Engineer: The target is a DUF1289 domain-containing protein from Pseudomonas: MNRIKTPCIGLCSTVYGDAVCRGCKRYDDEIIAWNGYDEARKGAVMQRLDGWLAQAMRDRCEVVDVERLLAGAKVLGVHGGSRAFVHHCAYEVIRRGARVITALEDYGIRLLPAVASLPLDELRDLLDQAVFQMAVQASTA

The starting nanobody, numbered sequentially along the chain, is: QVQLQESGGGLVQPGGSLRLSCAASGTIYTLKYMGWYRQAPGKERELVASIFRSGHLKYAESVEGRFTISRDNVKNTLYLQMNSLKPEDTAMYYCRDLVFNSWGQGTQVTVSS

Structure prediction before any mutation:
């Protein structure tokens, strides 16, 4: 099994007292303890993050062609795409491709009506906000 | 969590006007991605209008030119100005926050002579 890489991209806001990183969406204590976690623990955190992404994506879009998605993800330089994590892959396609994609259907993604006319950079922002709010809500439960 | 409360509905004659309000409360960012929806008796809930972070607006074809969505981020309130009302606009109107995927309880609009 490949080792799970840290989701952190160096934009961690928890150093200033936030309970949830705005970038990677991990809890502050998870970020501090990450290098001490075994692979099962890292996997549990990543599964939770993907669960929030999957929910945010399912509420706003459908993956209608997994083969087009994986091929398009490769073209955009999205690494680690797989059939097991199609929602994460679709999110990364939108995030990386927001300024170059002219038709999401070429990437196997169909938007639901509520967001269908949204420019892709605004869709990316909306999705990021949705995942962050899920994490914040879970952190205060 | 965001709590949404609609108001401003009522009975109005054809050709009349109403202004709906949706007050948002709770732990929250400013209103960025919002929509108004409606559900007529026996019909599915349908999108009426959306307003996005950039100010980009979307309207259902049936209301374009007659309805205007707007927001006031100081008051955390979303508005729907409805002009030239028709009997087919009769419905329960709901506001929705697209980030939280939250709905209000609705306000009834009835257009009849």
């Amino acid at each position: 099994m490949n080792r799970i890489k840290t989701p952190c991209i160096g934009l961690c806001s928890t150093v200033y007292g936030d309970a949830v990183c705005r970038g990677c969406k991990r809890y502050d204590d998870e970020i501090i303890a990450w290098n001490g976690y075994d692979e099962a623990r890292k996997g549990a955190v990543m599964q939770r993050l993907d669960g929030w992404l999957a929910q945010a994506m399912r509420d706003r879009c459908e993956v209608v062609d997994v083969e087009r998605l994986l091929a398009g993800a490769k073209v955009l330089g999205v690494h680690g795409g797989s059939r097991a994590f199609v929602h994460h892959c679709a999110y990364e396609v939108i995030r990386r491709g927001a300024r170059v994609i002219t038709a999401l259907e070429d990437y196997g993604i169909r938007l639901l009506p509520a967001v269908a006319s949204l420019p892709l950079d605004e869709l990316r922002d909306l999705l990021d906000q949705a995942v962050f709010q899920m994490a914040v809500q879970a952190s205060t439960a | 969590q965001v709590q949404l409360q609609e108001s401003g509905g009522g009975l109005v004659q054809p050709g009349g006007s109403l202004r709906l309000s949706c007050a948002a409360s709770g732990t929250i960012y400013t209103l960025k991605y919002m929509g108004w929806y409606r559900q007529a008796p026996g019909k599915e809930r349908e999108l009426v209008a959306s307003i996005f972070r950039s100010g980009h607006l979307k309207y259902a074809e049936s209301v374009e030119g007659r309805f205007t969505i707007s927001r006031d981020n100081v008051k955390n309130t979303l508005y729907l100005q409805m002009n030239s009302l028709k009997p087919e606009d009769t419905a329960m109107y709901y506001c929705r926050d697209l980030v939280f995927n939250s709905w209000g309880q609705g306000t009834q609009v009835t257009v009849s002579s």

Analyst: Every structure and binding effect here is computed, not measured.

Engineer: The first trial is Val99→Leu, in the binder's CDR3. Would it be worth keeping?

Analyst: No, predicted binding declines sharply. Val99 packs against the target's Gln129, and its backbone hydrogen-bonds to the target's Arg60. With leucine, no reliable bound arrangement emerges, so the longer side chain may fit poorly here.

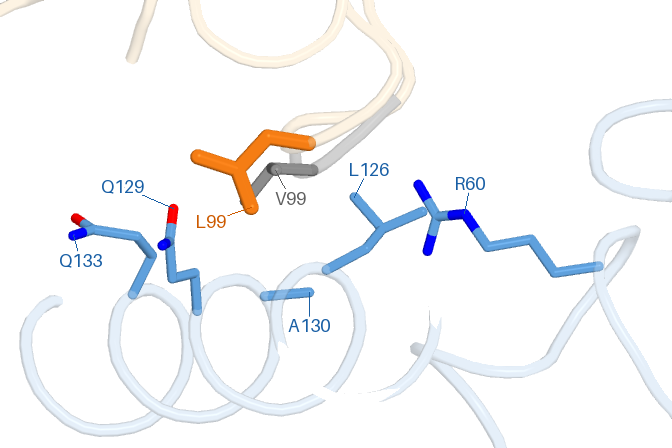
Val99→Leu near the target's Arg60 and Gln129, with the old side chain gray, the new one orange and target residues blue. These views use one predicted model apiece and draw its polar contacts as dashes; only those that persist from model to model count as bonds in the text.

Engineer: Evaluate Leu98→Ile, next door: better binder, worse or equivalent?

Analyst: A much worse binder, as modelled. Leu98 also hydrogen-bonds through its backbone to the target's Arg60, and the mutant cannot be placed with confidence. Isoleucine branches closer to the backbone, which might disturb that bond.

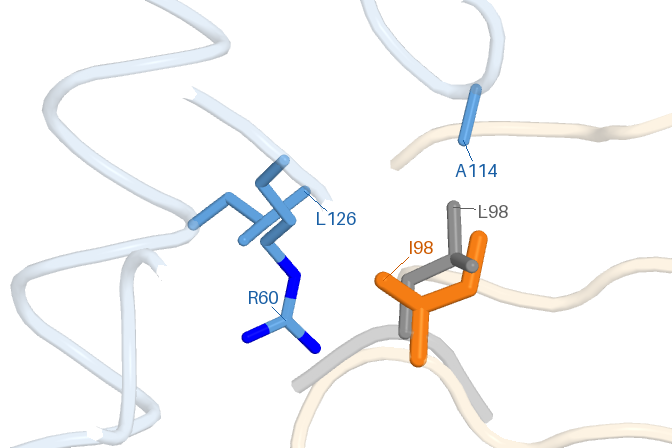
Leu98→Ile with the target's Arg60, Ala114 and Leu126.

Engineer: Does Lys58→Tyr, in CDR2, give better affinity than the best design so far?

Analyst: Yes, better predicted affinity, and it is carried forward. Both side chains rest against Ser117, in a target loop. A rigid ring may offer a better packing surface than flexible lysine, though the contact partner is unchanged.

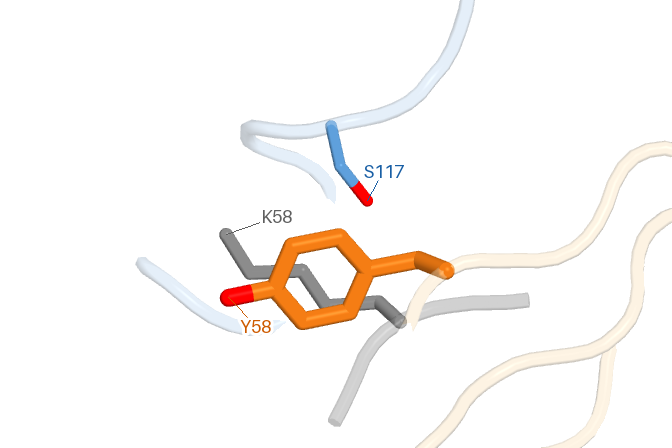
Lys58→Tyr beside the target's Ser117.

Engineer: Give a verdict on Phe52→Gln, also in CDR2: tighter, looser or the same?

Analyst: Far looser, by the prediction. Phe52 lies against the target's Ser117, Leu118 and Pro119, and glutamine leaves the complex without a dependable structure. It may be a poor substitute for a ring on this partly hydrophobic loop.

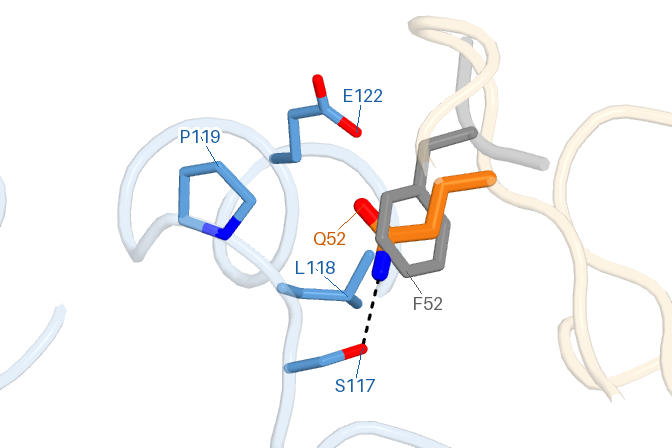
Phe52→Gln with the target's Ser117, Leu118, Pro119 and Glu122.

Engineer: Does Tyr33→Phe, in CDR1, reduce the binder's hold?

Analyst: Yes, the computed hold is reduced. Tyr33 packs against the target's Leu118, Glu122, Asp125 and Leu126, and hydrogen-bonds to Asp125 and the Glu122 backbone. Phenylalanine, lacking the hydroxyl, loses those bonds and the Leu118 contact.

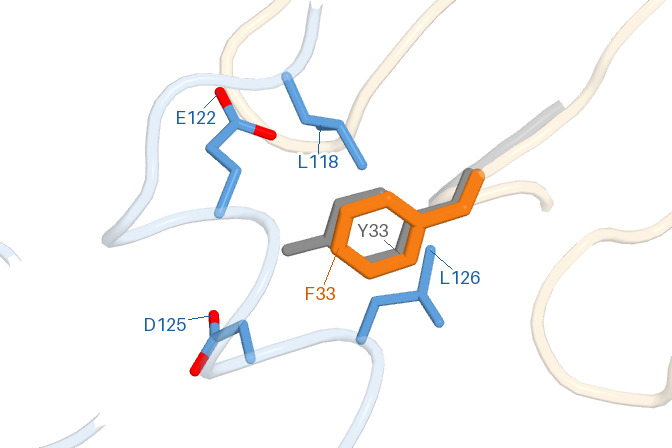
Tyr33→Phe among the target's Leu118, Glu122, Asp125 and Leu126.

Engineer: Suppose Ser54→Ile were introduced in CDR2. What would happen?

Analyst: Binding is expected to weaken greatly. Ser54 hydrogen-bonds to Glu122, on a target helix, and the mutant has no trustworthy placement. Isoleucine probably puts hydrophobic bulk beside a carboxylate that needs a hydrogen-bond donor.

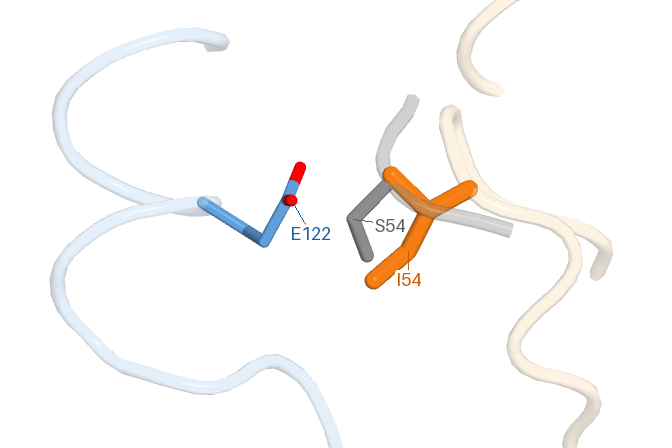
Ser54→Ile beside the target's Glu122.

Engineer: Would Val99→Leu be worth keeping now that the binder has Tyr58?

Analyst: No, predicted binding declines. Leucine keeps the target's Arg60 and Gln129 and reaches Leu126 and Ala130, while the binder's Arg96 gains a salt bridge to the target's Asp59. But the binder's Tyr33 loses its packing on Leu118 and Glu122 and its bond to the Glu122 backbone. The extra bulk seems to shift the binder off a more valuable patch.

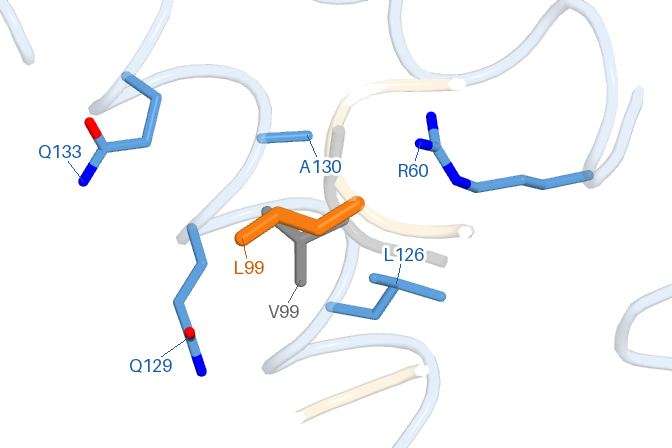
Val99→Leu with the target's Arg60, Leu126, Gln129 and Ala130.

Engineer: How does Phe100→Thr, in CDR3, compare with the best design so far?

Analyst: It makes a better binder in the prediction, and it stays. Threonine packs against the target's Gln133, as phenylalanine does. A small polar side chain may suit that polar helix surface, but the contacts alone don't explain the gain.

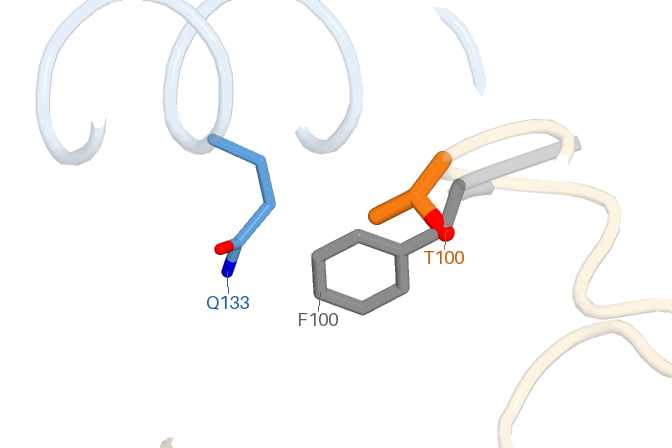
Phe100→Thr beside the target's Gln133.

Engineer: With Thr100 in place, does Phe52→Gln give better affinity?

Analyst: No, much poorer predicted affinity. Glutamine still touches the target's Leu118 and swaps packing on Ser117 for a hydrogen bond to its backbone, and the binder's Asn101 gains one to the target's Asp59. However, the binder's Tyr33 stops packing on Asp125, and its Arg53 loses a backbone bond to Glu122. The losses on that acidic helix apparently outweigh the gains.

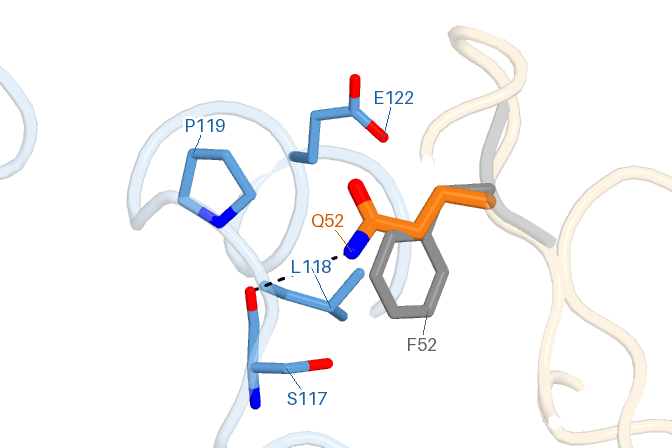
Phe52→Gln with the target's Ser117, Leu118 and Glu122.

Engineer: What is the verdict on Tyr33→Phe in this same design?

Analyst: Much looser, as computed. The ring keeps the target's Leu118 and Leu126 but loses both packing and hydrogen bonding with Glu122 and Asp125. The hydroxyl appears to tie it to the acidic residues.

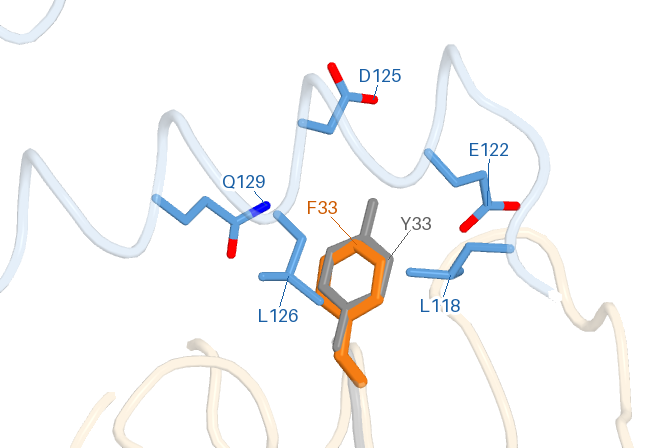
Tyr33→Phe with the target's Leu118, Glu122, Asp125 and Leu126.

Engineer: Does Lys32→His, in CDR1, loosen the hold?

Analyst: No, the predicted hold becomes firmer, so His32 is kept. Lysine has no consistent partner, whereas histidine packs against the target's Gln129 and hydrogen-bonds to it, a natural pairing of a polar ring with an amide. The binder's Tyr33 also gains a bond to Glu122 and its Phe52 reaches Pro119, although its Arg53 gives up a backbone bond to Glu122 and packing on Asp125.

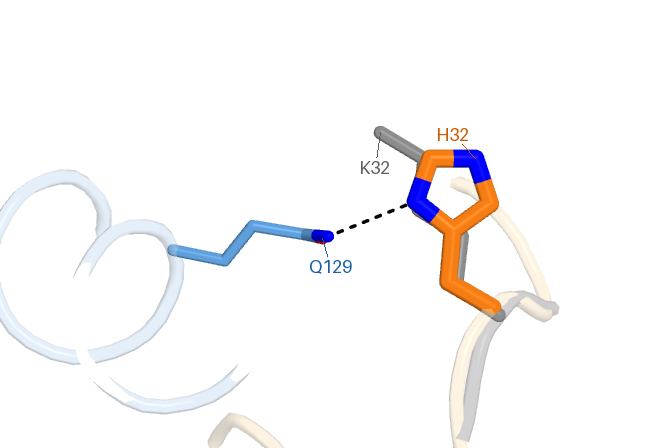
Lys32→His beside the target's Gln129.

Engineer: What would Tyr33→Leu do to binding?

Analyst: It would probably weaken it severely, as no convincing complex is predicted. Leucine has neither the ring that spans the target's Leu118 and Leu126 nor a group that can hydrogen-bond to Glu122 and Asp125. Hydrophobicity alone seems insufficient.

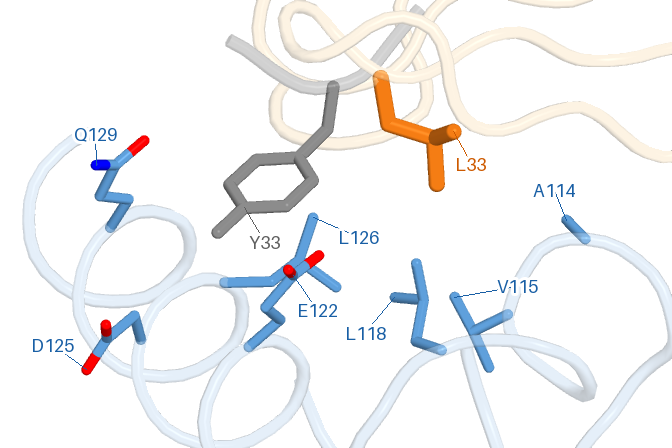
Tyr33→Leu among the target's Leu118, Glu122, Asp125 and Leu126.

Engineer: If Val99→Phe were adopted, would it earn its place?

Analyst: No, modelled binding falls steeply. Valine now sits against the target's Gln129 and Ala130, with its backbone bonded to Arg60, while phenylalanine leaves the binder's position uncertain. Together with the leucine results, this suggests little spare room.

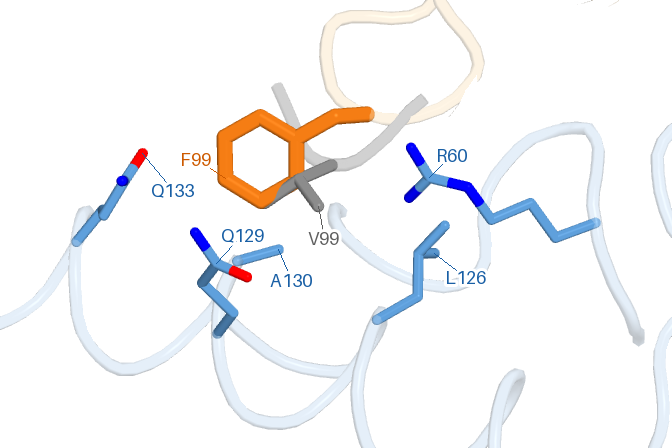
Val99→Phe with the target's Arg60, Gln129 and Ala130.

Engineer: Evaluate Phe52→Ser: better, worse or equivalent?

Analyst: A better binder, by the prediction, and it becomes the best design so far. Serine gives up the ring's packing on the target's Ser117, Leu118 and Pro119 and hydrogen-bonds to Glu122 instead. The binder's Arg53 regains its backbone bond to Glu122 and its His56 settles against Pro119, though Tyr33 loses its recently gained Glu122 bond. So the ring is dispensable: serine, unlike the longer glutamine, seems short enough to let CDR2 close around Glu122.

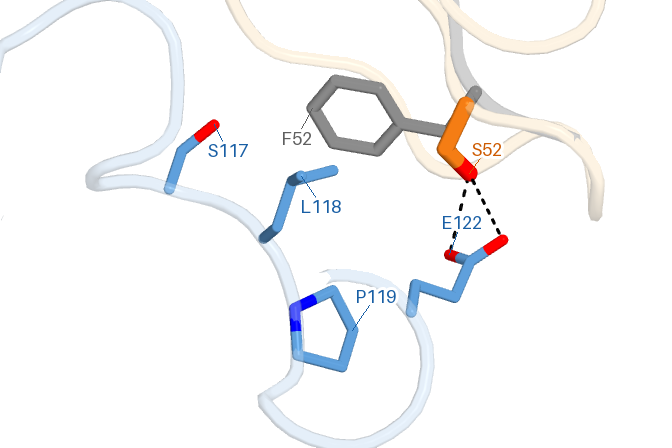
Phe52→Ser with the target's Ser117, Leu118, Pro119 and Glu122.

Engineer: Does Tyr58→Phe raise affinity?

Analyst: No, predicted affinity is about equal, and Tyr58 stays. Either ring packs on the target's Ser117, suggesting that this hydroxyl matters little. A new contact between the binder's Ile28 and the target's Val136 brings no clear benefit.

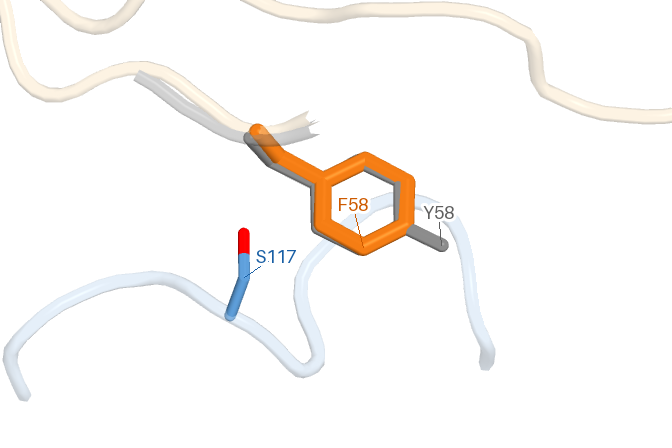
Tyr58→Phe beside the target's Ser117.

Engineer: With His32 and Ser52 present, is Tyr33→Phe tighter, looser or the same?

Analyst: Far looser, as modelled. Phenylalanine again holds only the target's Leu118 and Leu126, letting go of Glu122 and Asp125. The added polar contacts nearby do not appear to replace this hydroxyl.

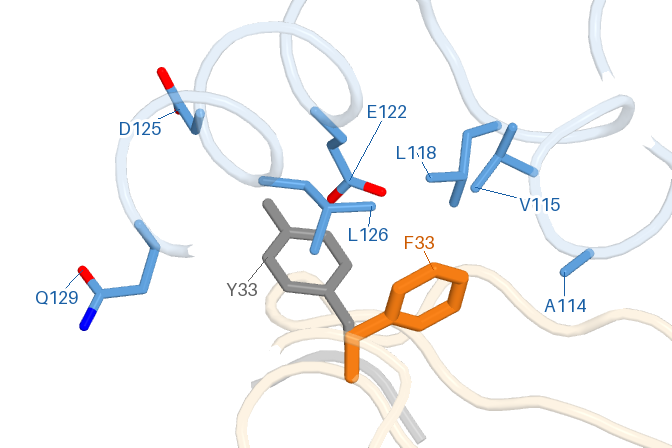
Tyr33→Phe near the target's Leu118, Glu122, Asp125 and Leu126.

Engineer: Does Ser52→His weaken the hold?

Analyst: Yes, the predicted hold is reduced. Histidine keeps a hydrogen bond to the target's Glu122 and adds packing there and on Leu118. Yet the binder's Arg53 loses its backbone bond to Glu122, and its His56 leaves Pro119. The larger side chain probably displaces its neighbours.

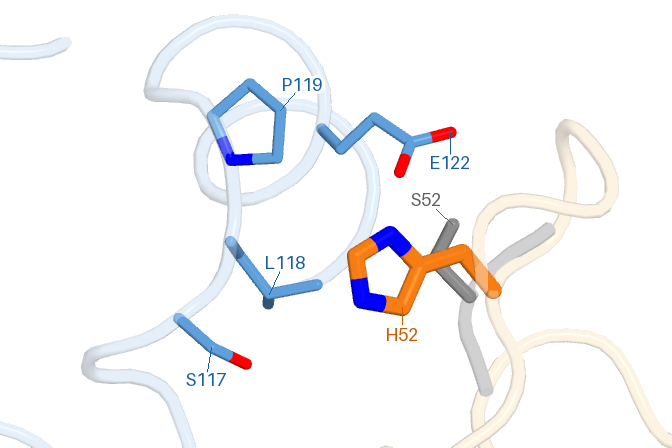
Ser52→His with the target's Leu118, Pro119 and Glu122.

Engineer: Suppose Arg53→Ser were introduced in CDR2. What follows?

Analyst: Binding is expected to drop heavily. Arg53 forms a salt bridge with the target's Asp125 and a backbone bond to Glu122, while short, uncharged serine only grazes Glu122. The binder's His32 also loses Gln129, and its Tyr33 loses the bond to Asp125, so arginine seems to steady the surrounding interface.

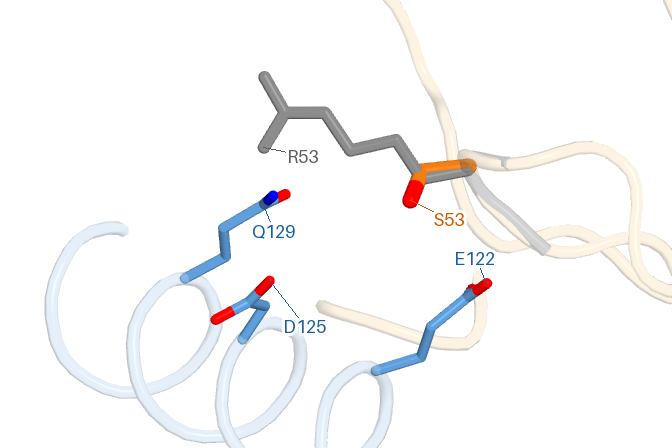
Arg53→Ser with the target's Glu122, Asp125 and Gln129.

Engineer: Which design comes out best overall?

Analyst: The one carrying Lys32→His, Phe52→Ser, Lys58→Tyr and Phe100→Thr. It is predicted to bind far better than the start, with a confidently modelled interface.

Its sequence is: QVQLQESGGGLVQPGGSLRLSCAASGTIYTLHYMGWYRQAPGKERELVASISRSGHLYYAESVEGRFTISRDNVKNTLYLQMNSLKPEDTAMYYCRDLVTNSWGQGTQVTVSS

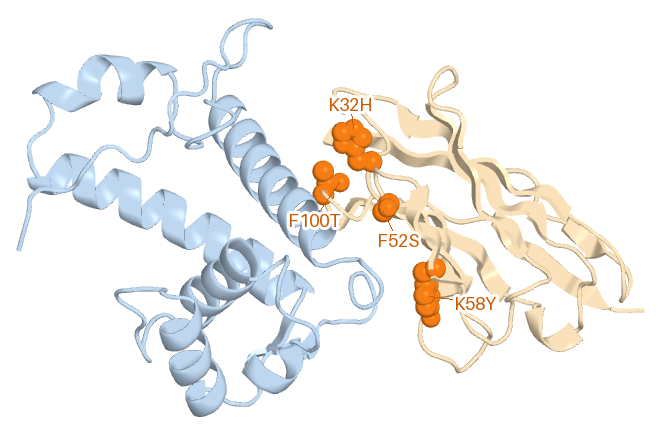
The final complex, with the target pale blue, the binder pale orange and side chains that differ from the start as orange spheres.

Engineer: What does this target want from a binder?

Analyst: The predictions favor hydrogen-bond donors and a positive charge around the target's Glu122 and Asp125. On the binder, that means tyrosine at 33, whose ring also covers the target's Leu118 and Leu126, arginine at 53, and small serines at 52 and 54. Further along that helix, they favor the binder's His32 against Gln129, compact Val99 against Gln129 and Ala130, and Thr100 against Gln133. The backbones of the binder's Leu98 and Val99 should stay bonded to the target's Arg60, and either aromatic ring tried at binder position 58 suits the target's Ser117.

They disfavor removing the binder's Tyr33 hydroxyl or replacing Arg53 with serine, as well as isoleucine at 54 or 98, larger side chains at 99, and glutamine or histidine at 52. Above all, avoid gaining local contacts at the expense of the network around the target's Glu122 and Asp125.